# Engineering a nanobody against a plastocyanin/azurin family protein

The surface this nanobody covers consists mostly of loops, with a short stretch of strand. It belongs to a copper binding plastocyanin/azurin family protein from Sphingobacteriaceae.

Target sequence: MSKLKIINWLLPTVLLFGWMVGGCSQKPQHTPIRVKVTLQQMQFTPSEIHVHVGDTVVFINKGIVIHDVTEENEKAWTSGPIPVGESFERVVQEDVKYYCSLHPVMKGKIITIRQ

Starting nanobody: QVQLQESGGGLVQAGGSLKLSCTASGLTSNIVWMGWFRQIARKKREFVASINVKSGRTNYLDSVKGRFIISRDDAKNTLYLQMNSLKPEDTAVYYCAALERLLPDPYGNHPMYWGQGTQVTVSS

Backbone model:
Amino acid sequence: MSKLKIINWLLPTVLLFGWMVGGCSQKPQHTPIRVKVTLQQMQFTPSEIHVHVGDTVVFINKGIVIHDVTEENEKAWTSGPIPVGESFERVVQEDVKYYCSLHPVMKGKIITIRQ
Amino acid sequence: QVQLQESGGGLVQAGGSLKLSCTASGLTSNIVWMGWFRQIARKKREFVASINVKSGRTNYLDSVKGRFIISRDDAKNTLYLQMNSLKPEDTAVYYCAALERLLPDPYGNHPMYWGQGTQVTVSS
């Protein structure tokens, strides 16, 4: 019975080398990028993007009519009107389904990449 | 027909304040958004602030949040932009705008009406 207690005490000491694990299990550092989504021809292009949390999505209206970007489920946020030639930026925080509230058939989504 | 007229622009020192006004005529019940845009010299026009006409929900350009306040006086058909803590980079022509939503037309053009603009110059 005393042999197991001695082994258990030595295991915490050996685990001090496991503190090097904090350096060995490092998370790859992702530098935030800017990703473009074009509003044109009644579409978000691309309509589905895969990005990391902290990336910025730039919505650019290259169409011929005004659009917006509105969170679909609870209308939690909206860009407001984006005139032709203008843009709207948003930092990615979570997965989002969005649409144009002026043209509800225009839909898109942001999917976050897991590490 | 919707007509918008801005006023209240001018020259102000950095750190100062201005209040822009936009008097509207011909507004219909289909006007759903009003807002302010600005044109900085040699740059694209950019969104500054907006208000949803029905809900009163406001939206702001990040660089003006906490400094600018949009509001409406429905009785006077007037949109305001209170601009505080002004910086030289706020120097621009400011435009009032209104959005008409044509329902029930999910594919329709939704007209946006513009004022003539008012110059705001912020000196250092």
């Amino acid at each position: 019975m005393s042999k197991l207690k001695i082994i258990n005490w030595l295991l915490p000491t050996v685990l001090l080398f496991g503190w090097m694990v904090g350096g060995c299990s490092q998370k790859p550092q992702h530098t935030p990028i800017r990703v473009k989504v074009t509003l044109q021809q009644m579409q978000f292009t691309p309509s589905e993007i895969h990005v990391h949390v902290g990336d910025t999505v730039v919505f650019i209206n290259k169409g011929i009519v005004i659009h917006d970007v509105t969170e679909e489920n609870e209308k939690a946020w909206t860009s407001g009107p984006i005139p032709v030639g203008e843009s709207f930026e948003r930092v990615v925080q979570e997965d989002v389904k969005y649409y144009c509230s002026l043209h509800p058939v225009m839909k898109g989504k942001i999917i976050t990449i897991r590490q | 027909q919707v007509q918008l007229q801005e006023s209240g622009g001018g020259l102000v020192q950095a750190g100062g304040s201005l209040k822009l006004s936009c008097t509207a005529s011909g507004l219909t019940s289909n006007i759903v958004w009003m807002g302010w845009f600005r044109q900085i010299a040699r740059k694209k026009r950019e969104f500054v602030a907006s208000i949803n006409v029905k809900s009163g929900r406001t939206n702001y350009l990040d660089s003006v949040k906490g400094r600018f306040i949009i509001s409406r006086d429905d009785a006077k058909n007037t949109l305001y932009l209170q601009m505080n803590s002004l910086k030289p980079e706020d120097t621009a022509v400011y435009y009032c705008a209104a959005l008409e939503r044509l329902l029930p037309d999910p594919y329709g053009n939704h007209p946006m009406y513009w004022g003539q603009g008012t110059q705001v110059t912020v000196s250092s």

All structures here are computer models, and the effects on binding are predicted from them, not measured. Residues are numbered sequentially along each chain, not by an antibody scheme, and mutations are always in the nanobody. The starting design, which has no reliably modelled position on the target, is the current lead at the outset.

1. The first mutant combines Leu99Gly, Gly108Val, Asn109Tyr and His110Leu in the CDR3 loop, where the original residues have no assignable contacts. It ranks lower than the starting design and is dropped. Its placement is also uncertain, so contacts cannot explain the result.

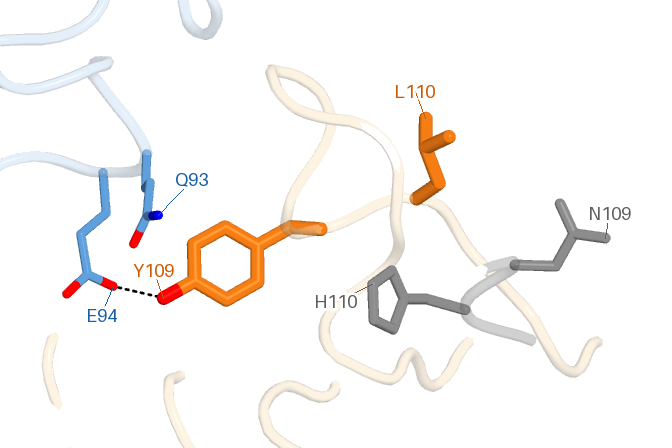
Asn109Tyr and His110Leu are shown with the old binder overlaid on the new pose, old side chains in gray, new ones in orange, and target Gln93 and Glu94 in blue. In every panel, a dashed line is a polar contact in that particular model; a bond that most other predictions lack is treated as absent in the text.

2. Leu99Ala, Tyr107Met, Gly108Met and His110Ser alter the same loop, again with no known partners for the old residues. The result is a predicted loss, and the starting design stays. No dependable binding mode emerges to suggest a cause.

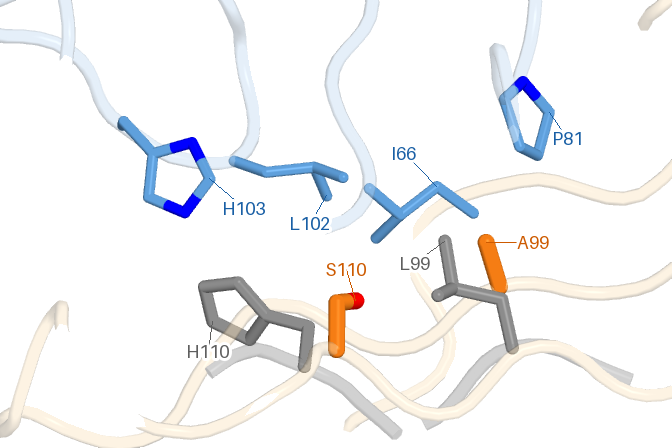
His110Ser and Leu99Ala appear with target Ile66, Pro81, Leu102 and His103.

3. Leu99Ser, Pro106Val, Tyr107Phe and Gly108Asp also replace CDR3 residues whose contacts are undefined. This mutant is expected to be a weaker binder and is set aside. Its position on the target remains unresolved, as does the reason for the loss.

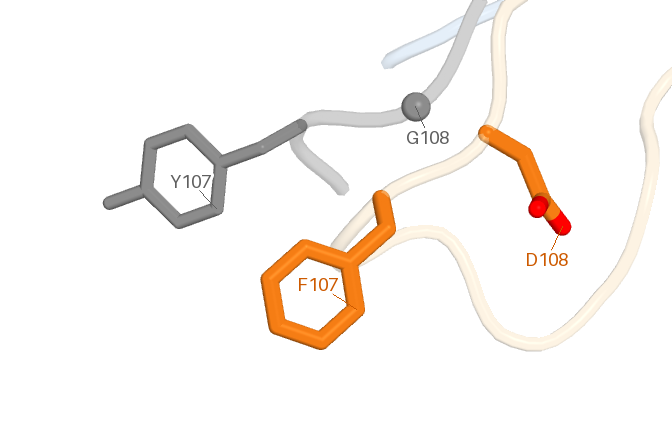
Tyr107Phe and Gly108Asp are shown with the old binder overlaid on the new pose and no target residue close enough to draw.

4. Gly108Pro alone replaces a flexible CDR3 glycine that has no established partner. The mutant ranks higher and becomes the current lead. The nanobody now takes a defined position, with the Pro108 backbone hydrogen bonded to target His103. Proline restricts backbone rotation, so it may hold the loop in a shape that presents its carbonyl to the histidine.

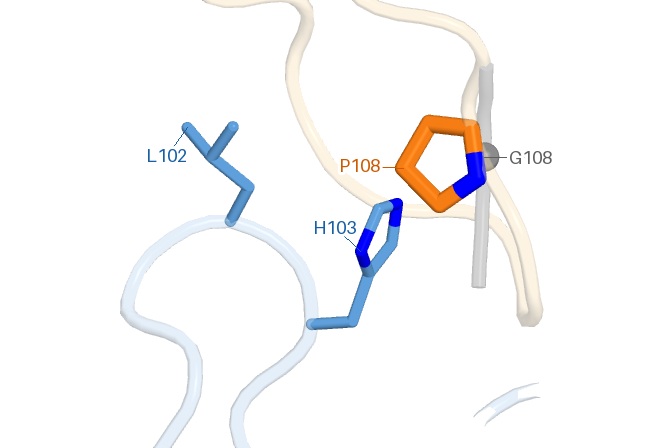
Gly108Pro is shown beside target Leu102 and His103.

5. Trp33Tyr in CDR1 is combined with Arg101Tyr, Tyr107Phe and Pro108Gln in CDR3. In the current lead, Trp33 rests on target Pro81 and Tyr107 on target Met42, while hydrogen bonds join Arg101 to the backbone of target Ser101 and the Pro108 backbone to target His103. A large predicted loss follows, and the mutant is discarded. It can no longer be placed reliably. Removing the proline may contribute, but its effect cannot be separated from the others.

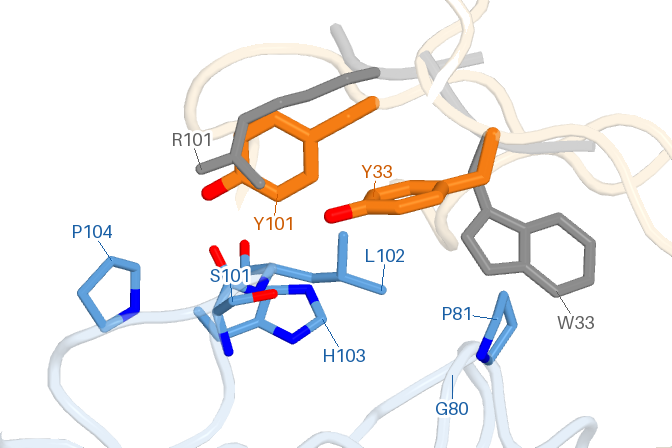
Trp33Tyr and Arg101Tyr are overlaid on the earlier pose, near target Pro81, Ser101, Leu102 and His103.

6. Trp33Ser changes only the CDR1 residue lying against target Pro81. It is expected to reduce affinity sharply, so tryptophan stays. The defined binding mode disappears with this one mutation. Aromatic faces stack well against proline rings, and a small, polar serine probably cannot replace that contact.

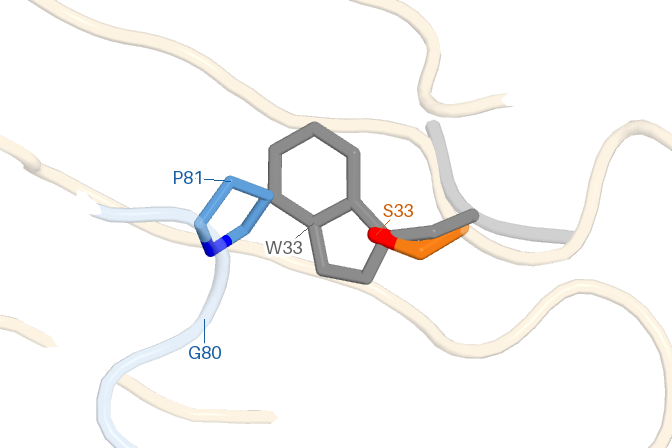
Trp33Ser is shown with target Gly80 and Pro81.

7. This mutant carries Trp33Ile, Asn59Thr, Leu99Met and Tyr107Val. Beforehand, Trp33 meets target Pro81, Asn59 in CDR2 grazes target Thr78, Leu99 lies against target Pro81 and Leu102, and Tyr107 touches target Met42. The set is predicted to destabilize the complex greatly and is not kept. Placement again becomes uncertain, which fits a need for tryptophan at position 33, although the other mutations may contribute.

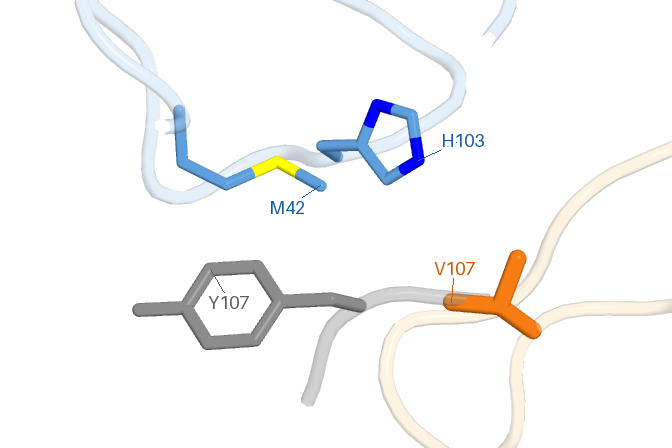
Tyr107Val is overlaid on the earlier pose beside target Met42 and His103.

8. Asn59Phe is paired with His110Tyr. Asn59 only brushes target Thr78, while His110 in CDR3 leans on target Leu102 and hydrogen bonds to its backbone. The pair is expected to enhance affinity greatly, and this mutant becomes the current lead. Phe59 nestles against target Thr70, Lys75, Trp77 and Thr78, and Tyr110 keeps the histidine's contacts while reaching target His103. The nanobody also shifts, so that in its framework Phe37 meets target Pro81, Phe47 meets target Thr78, and Lys44 hydrogen bonds to target Ser87. Nanobody Arg45 gives up a salt bridge to target Glu86, and Arg101 loses its bond to target Ser101. Broader nonpolar packing probably outweighs those losses, though neither mutation can take sole credit.

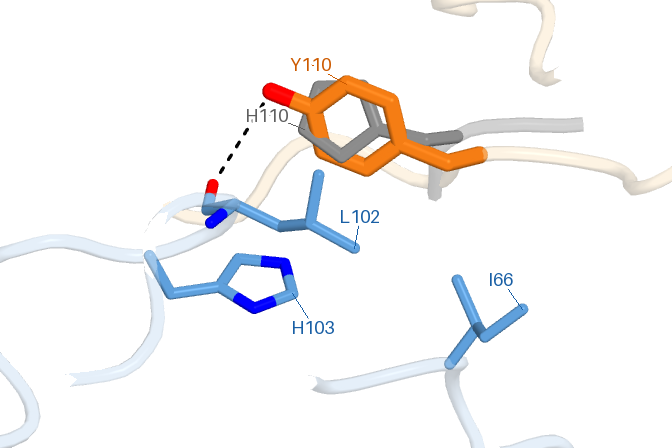
His110Tyr appears with target Ile66, Leu102 and His103.

9. Phe59Leu substitutes an aliphatic side chain for the ring that contacts target Thr70, Lys75, Trp77 and Thr78. The mutant ranks far lower, and phenylalanine is retained. Leucine still reaches target Lys75 and Thr78 but misses Thr70 and Trp77. Hydrophobicity alone seems insufficient here, since spanning the patch probably takes a broad ring.

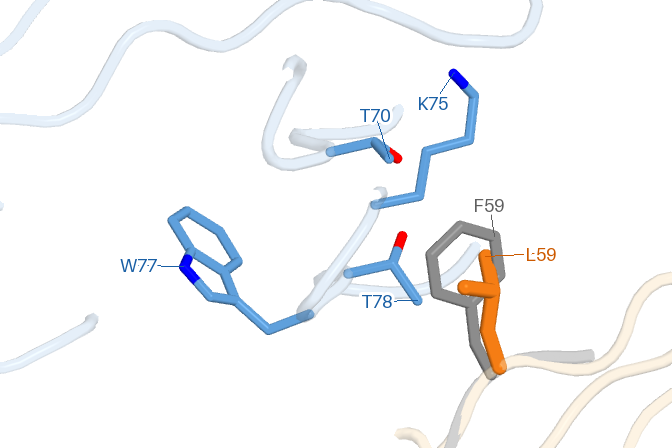
Phe59Leu is shown among target Thr70, Lys75, Trp77 and Thr78.

10. Leu99Met alters the CDR3 residue resting on target Pro81 and Leu102. It is predicted to destabilize the complex, so leucine stays. Methionine touches the same partners, leaving the loss unexplained by contacts alone. Its flexible, unbranched chain may fit less snugly.

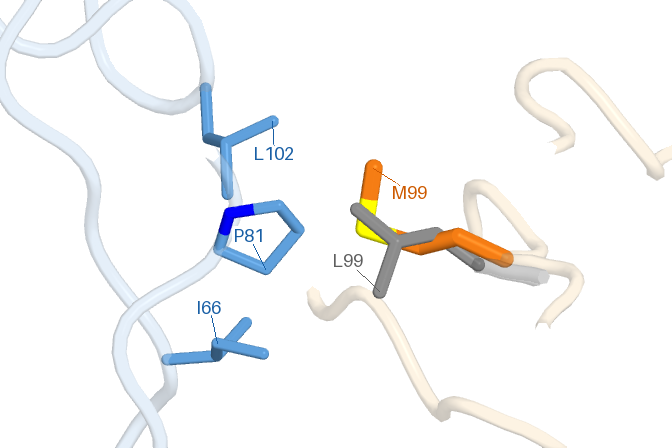
Leu99Met is shown near target Ile66, Pro81 and Leu102.

11. Pro104Gly and Pro111Ile replace CDR3 prolines that make no consistent contact with the target. They give a predicted gain, and both enter the current lead. Ile111 just brushes target Ile66, while nanobody Met112 loses its contact with that residue. This exchange hardly explains the gain, which may instead come from letting the loop backbone relax.

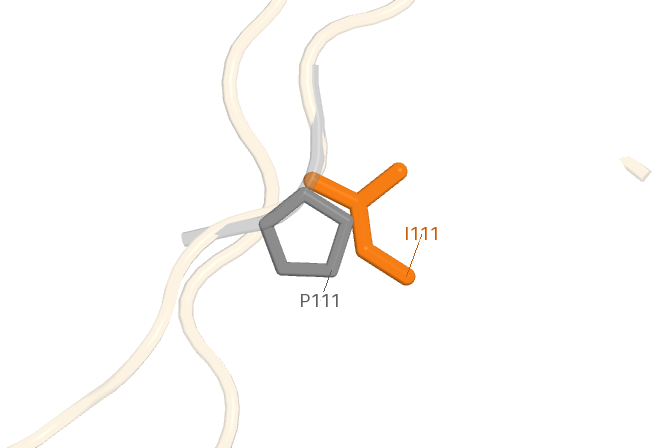
Pro111Ile is shown with no target residue close enough to draw.

12. Lys54Asp in CDR2 and Leu103Pro in CDR3 affect residues with no lasting target contact. Predicted affinity is essentially unchanged, and the current lead stands. Neither new residue engages the target, which may be why a charge reversal and a stiffer backbone are tolerated together.

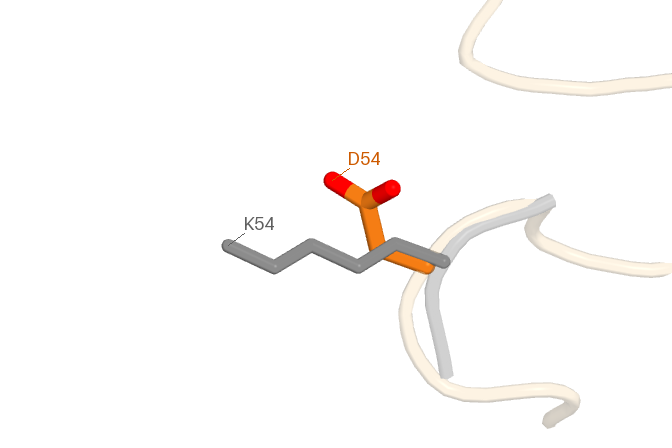
Lys54Asp is shown with no target residue in drawing range.

13. Leu99Glu, Tyr107Leu, Pro108Ala and Tyr110Ser come together in CDR3. Leu99 contacts target Pro81 and Leu102, and Tyr107 contacts target Met42 and His103. Pro108 lies against target His103 and Tyr110 against target Leu102, each also forming a hydrogen bond. The mutant is expected to be a much weaker binder and is rejected. No reliable binding mode remains. Plausible causes include placing a charge against nonpolar residues, freeing the backbone at position 108 and removing aromatic surface.

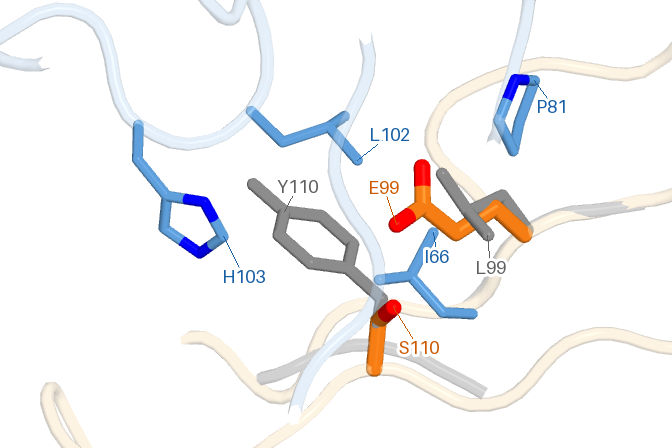
Leu99Glu and Tyr110Ser are overlaid on the earlier pose with target Ile66, Pro81, Leu102 and His103.

14. Leu103Pro and Asp105Tyr change CDR3 residues that have no steady partner on the target. The mutant ranks about level with the current lead and is not adopted. The replacements find no partner either, suggesting that this part of the loop lies outside the interface.

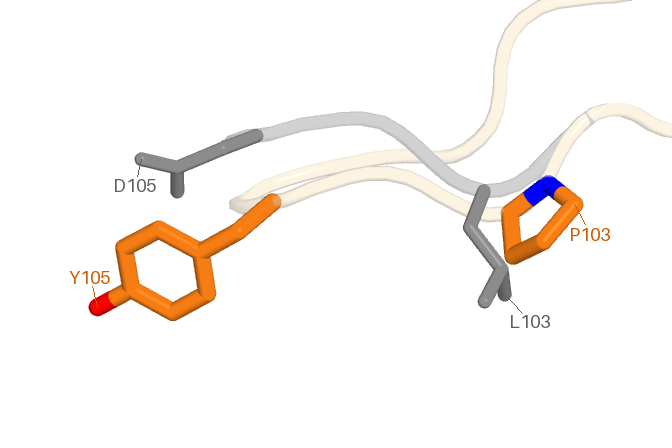
Leu103Pro and Asp105Tyr are shown with no target residue near enough to include.

15. Phe59Arg is combined with Tyr107Leu. Phe59 now covers target Thr70, Lys75, Ala76, Trp77 and Thr78, and Tyr107 touches target Met42 and His103. The predicted loss is large, so neither mutation is kept. Arg59 hydrogen bonds to the backbone of target Lys75 but lies against only Lys75 and Thr78, while Leu107 retains only target Met42. Elsewhere in the nanobody, Arg57 leaves target Lys75 and Met112 regains target Ile66. The resemblance to Phe59Leu points to the missing ring at position 59, though Leu107 may share responsibility.

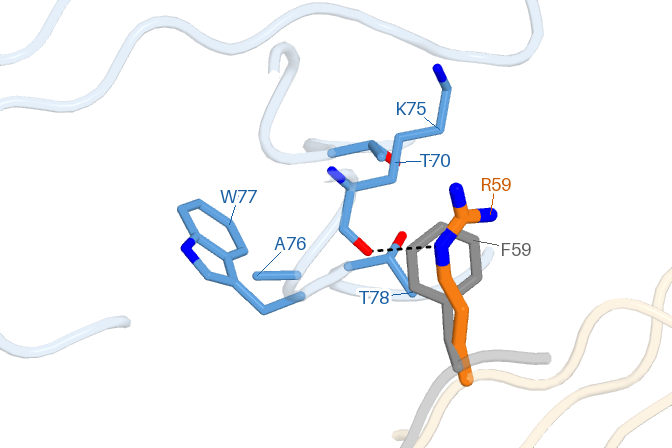
Phe59Arg appears with target Thr70, Lys75, Ala76, Trp77 and Thr78.

16. Val53Leu and Ser55Asp in CDR2 accompany Leu102Ile and Tyr107Ile in CDR3. Of the old residues, only Tyr107 consistently touches the target, at Met42 and His103. The mutant is expected to be a stronger binder and becomes the current lead. Ile107 keeps only the Met42 contact, the other new residues make no steady contact, and nanobody Tyr110 loses its hydrogen bond to the backbone of target Leu102. The contacts do not account for the gain, which might reflect loop shape.

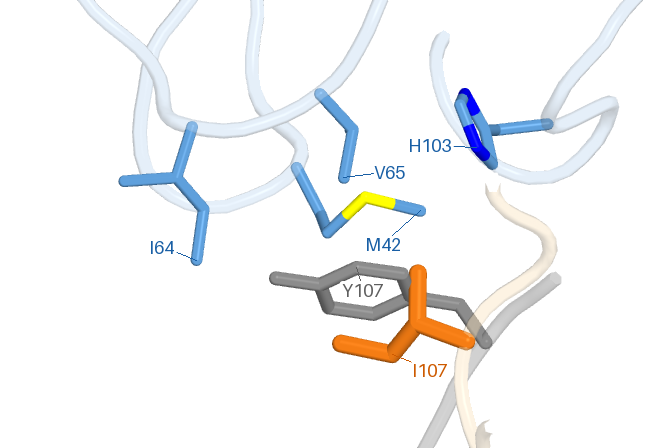
Tyr107Ile is shown with target Met42, Ile64, Val65 and His103.

The best design overall is mutant 16, which ranks far higher than the start and has a confidently modelled interface. It carries Val53Leu, Ser55Asp, Asn59Phe, Leu102Ile, Pro104Gly, Tyr107Ile, Gly108Pro, His110Tyr and Pro111Ile.

Final nanobody: QVQLQESGGGLVQAGGSLKLSCTASGLTSNIVWMGWFRQIARKKREFVASINLKDGRTFYLDSVKGRFIISRDDAKNTLYLQMNSLKPEDTAVYYCAALERILGDPIPNYIMYWGQGTQVTVSS

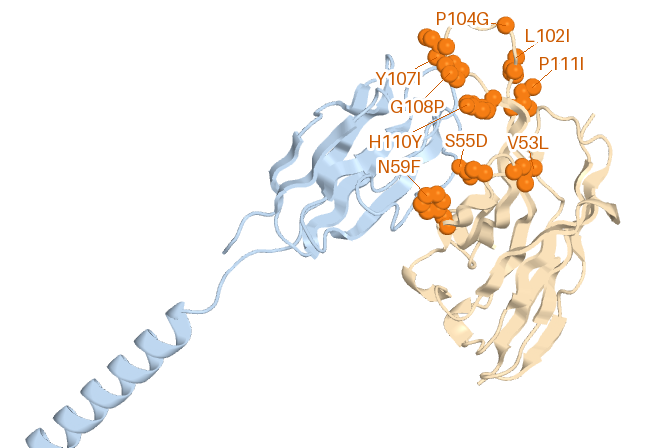
The final complex shows the target in pale blue and the nanobody in pale orange, with side chains that differ from the start as orange spheres.

Against this target, the predictions favor aromatic and aliphatic side chains laid across its loops. Single mutations give the clearest support for four nanobody residues: Trp33 on target Pro81, Phe59 across target Thr70, Lys75, Trp77 and Thr78, Leu99 against target Pro81 and Leu102, and a rigid Pro108 at target His103. Tyr110 on target Leu102 and Ile107 on target Met42 are supported only as parts of combinations.

In the final model, nanobody Asn109 also meets target Val65, Phe37 and Met112 meet target Pro81, and Phe47 covers target Thr78 to Gly80. Charged framework residues supply polar links: Lys44 to target Ser87, Asp62 to target Arg90, and Lys65 to the backbone of target Ala76. None of these is tested individually.

The predictions argue against shrinking Trp33, exchanging Phe59 for leucine or arginine, replacing Leu99, or changing the contacting CDR3 residues wholesale. They leave more freedom away from the interface, at nanobody positions 53 to 55 and 102 to 105.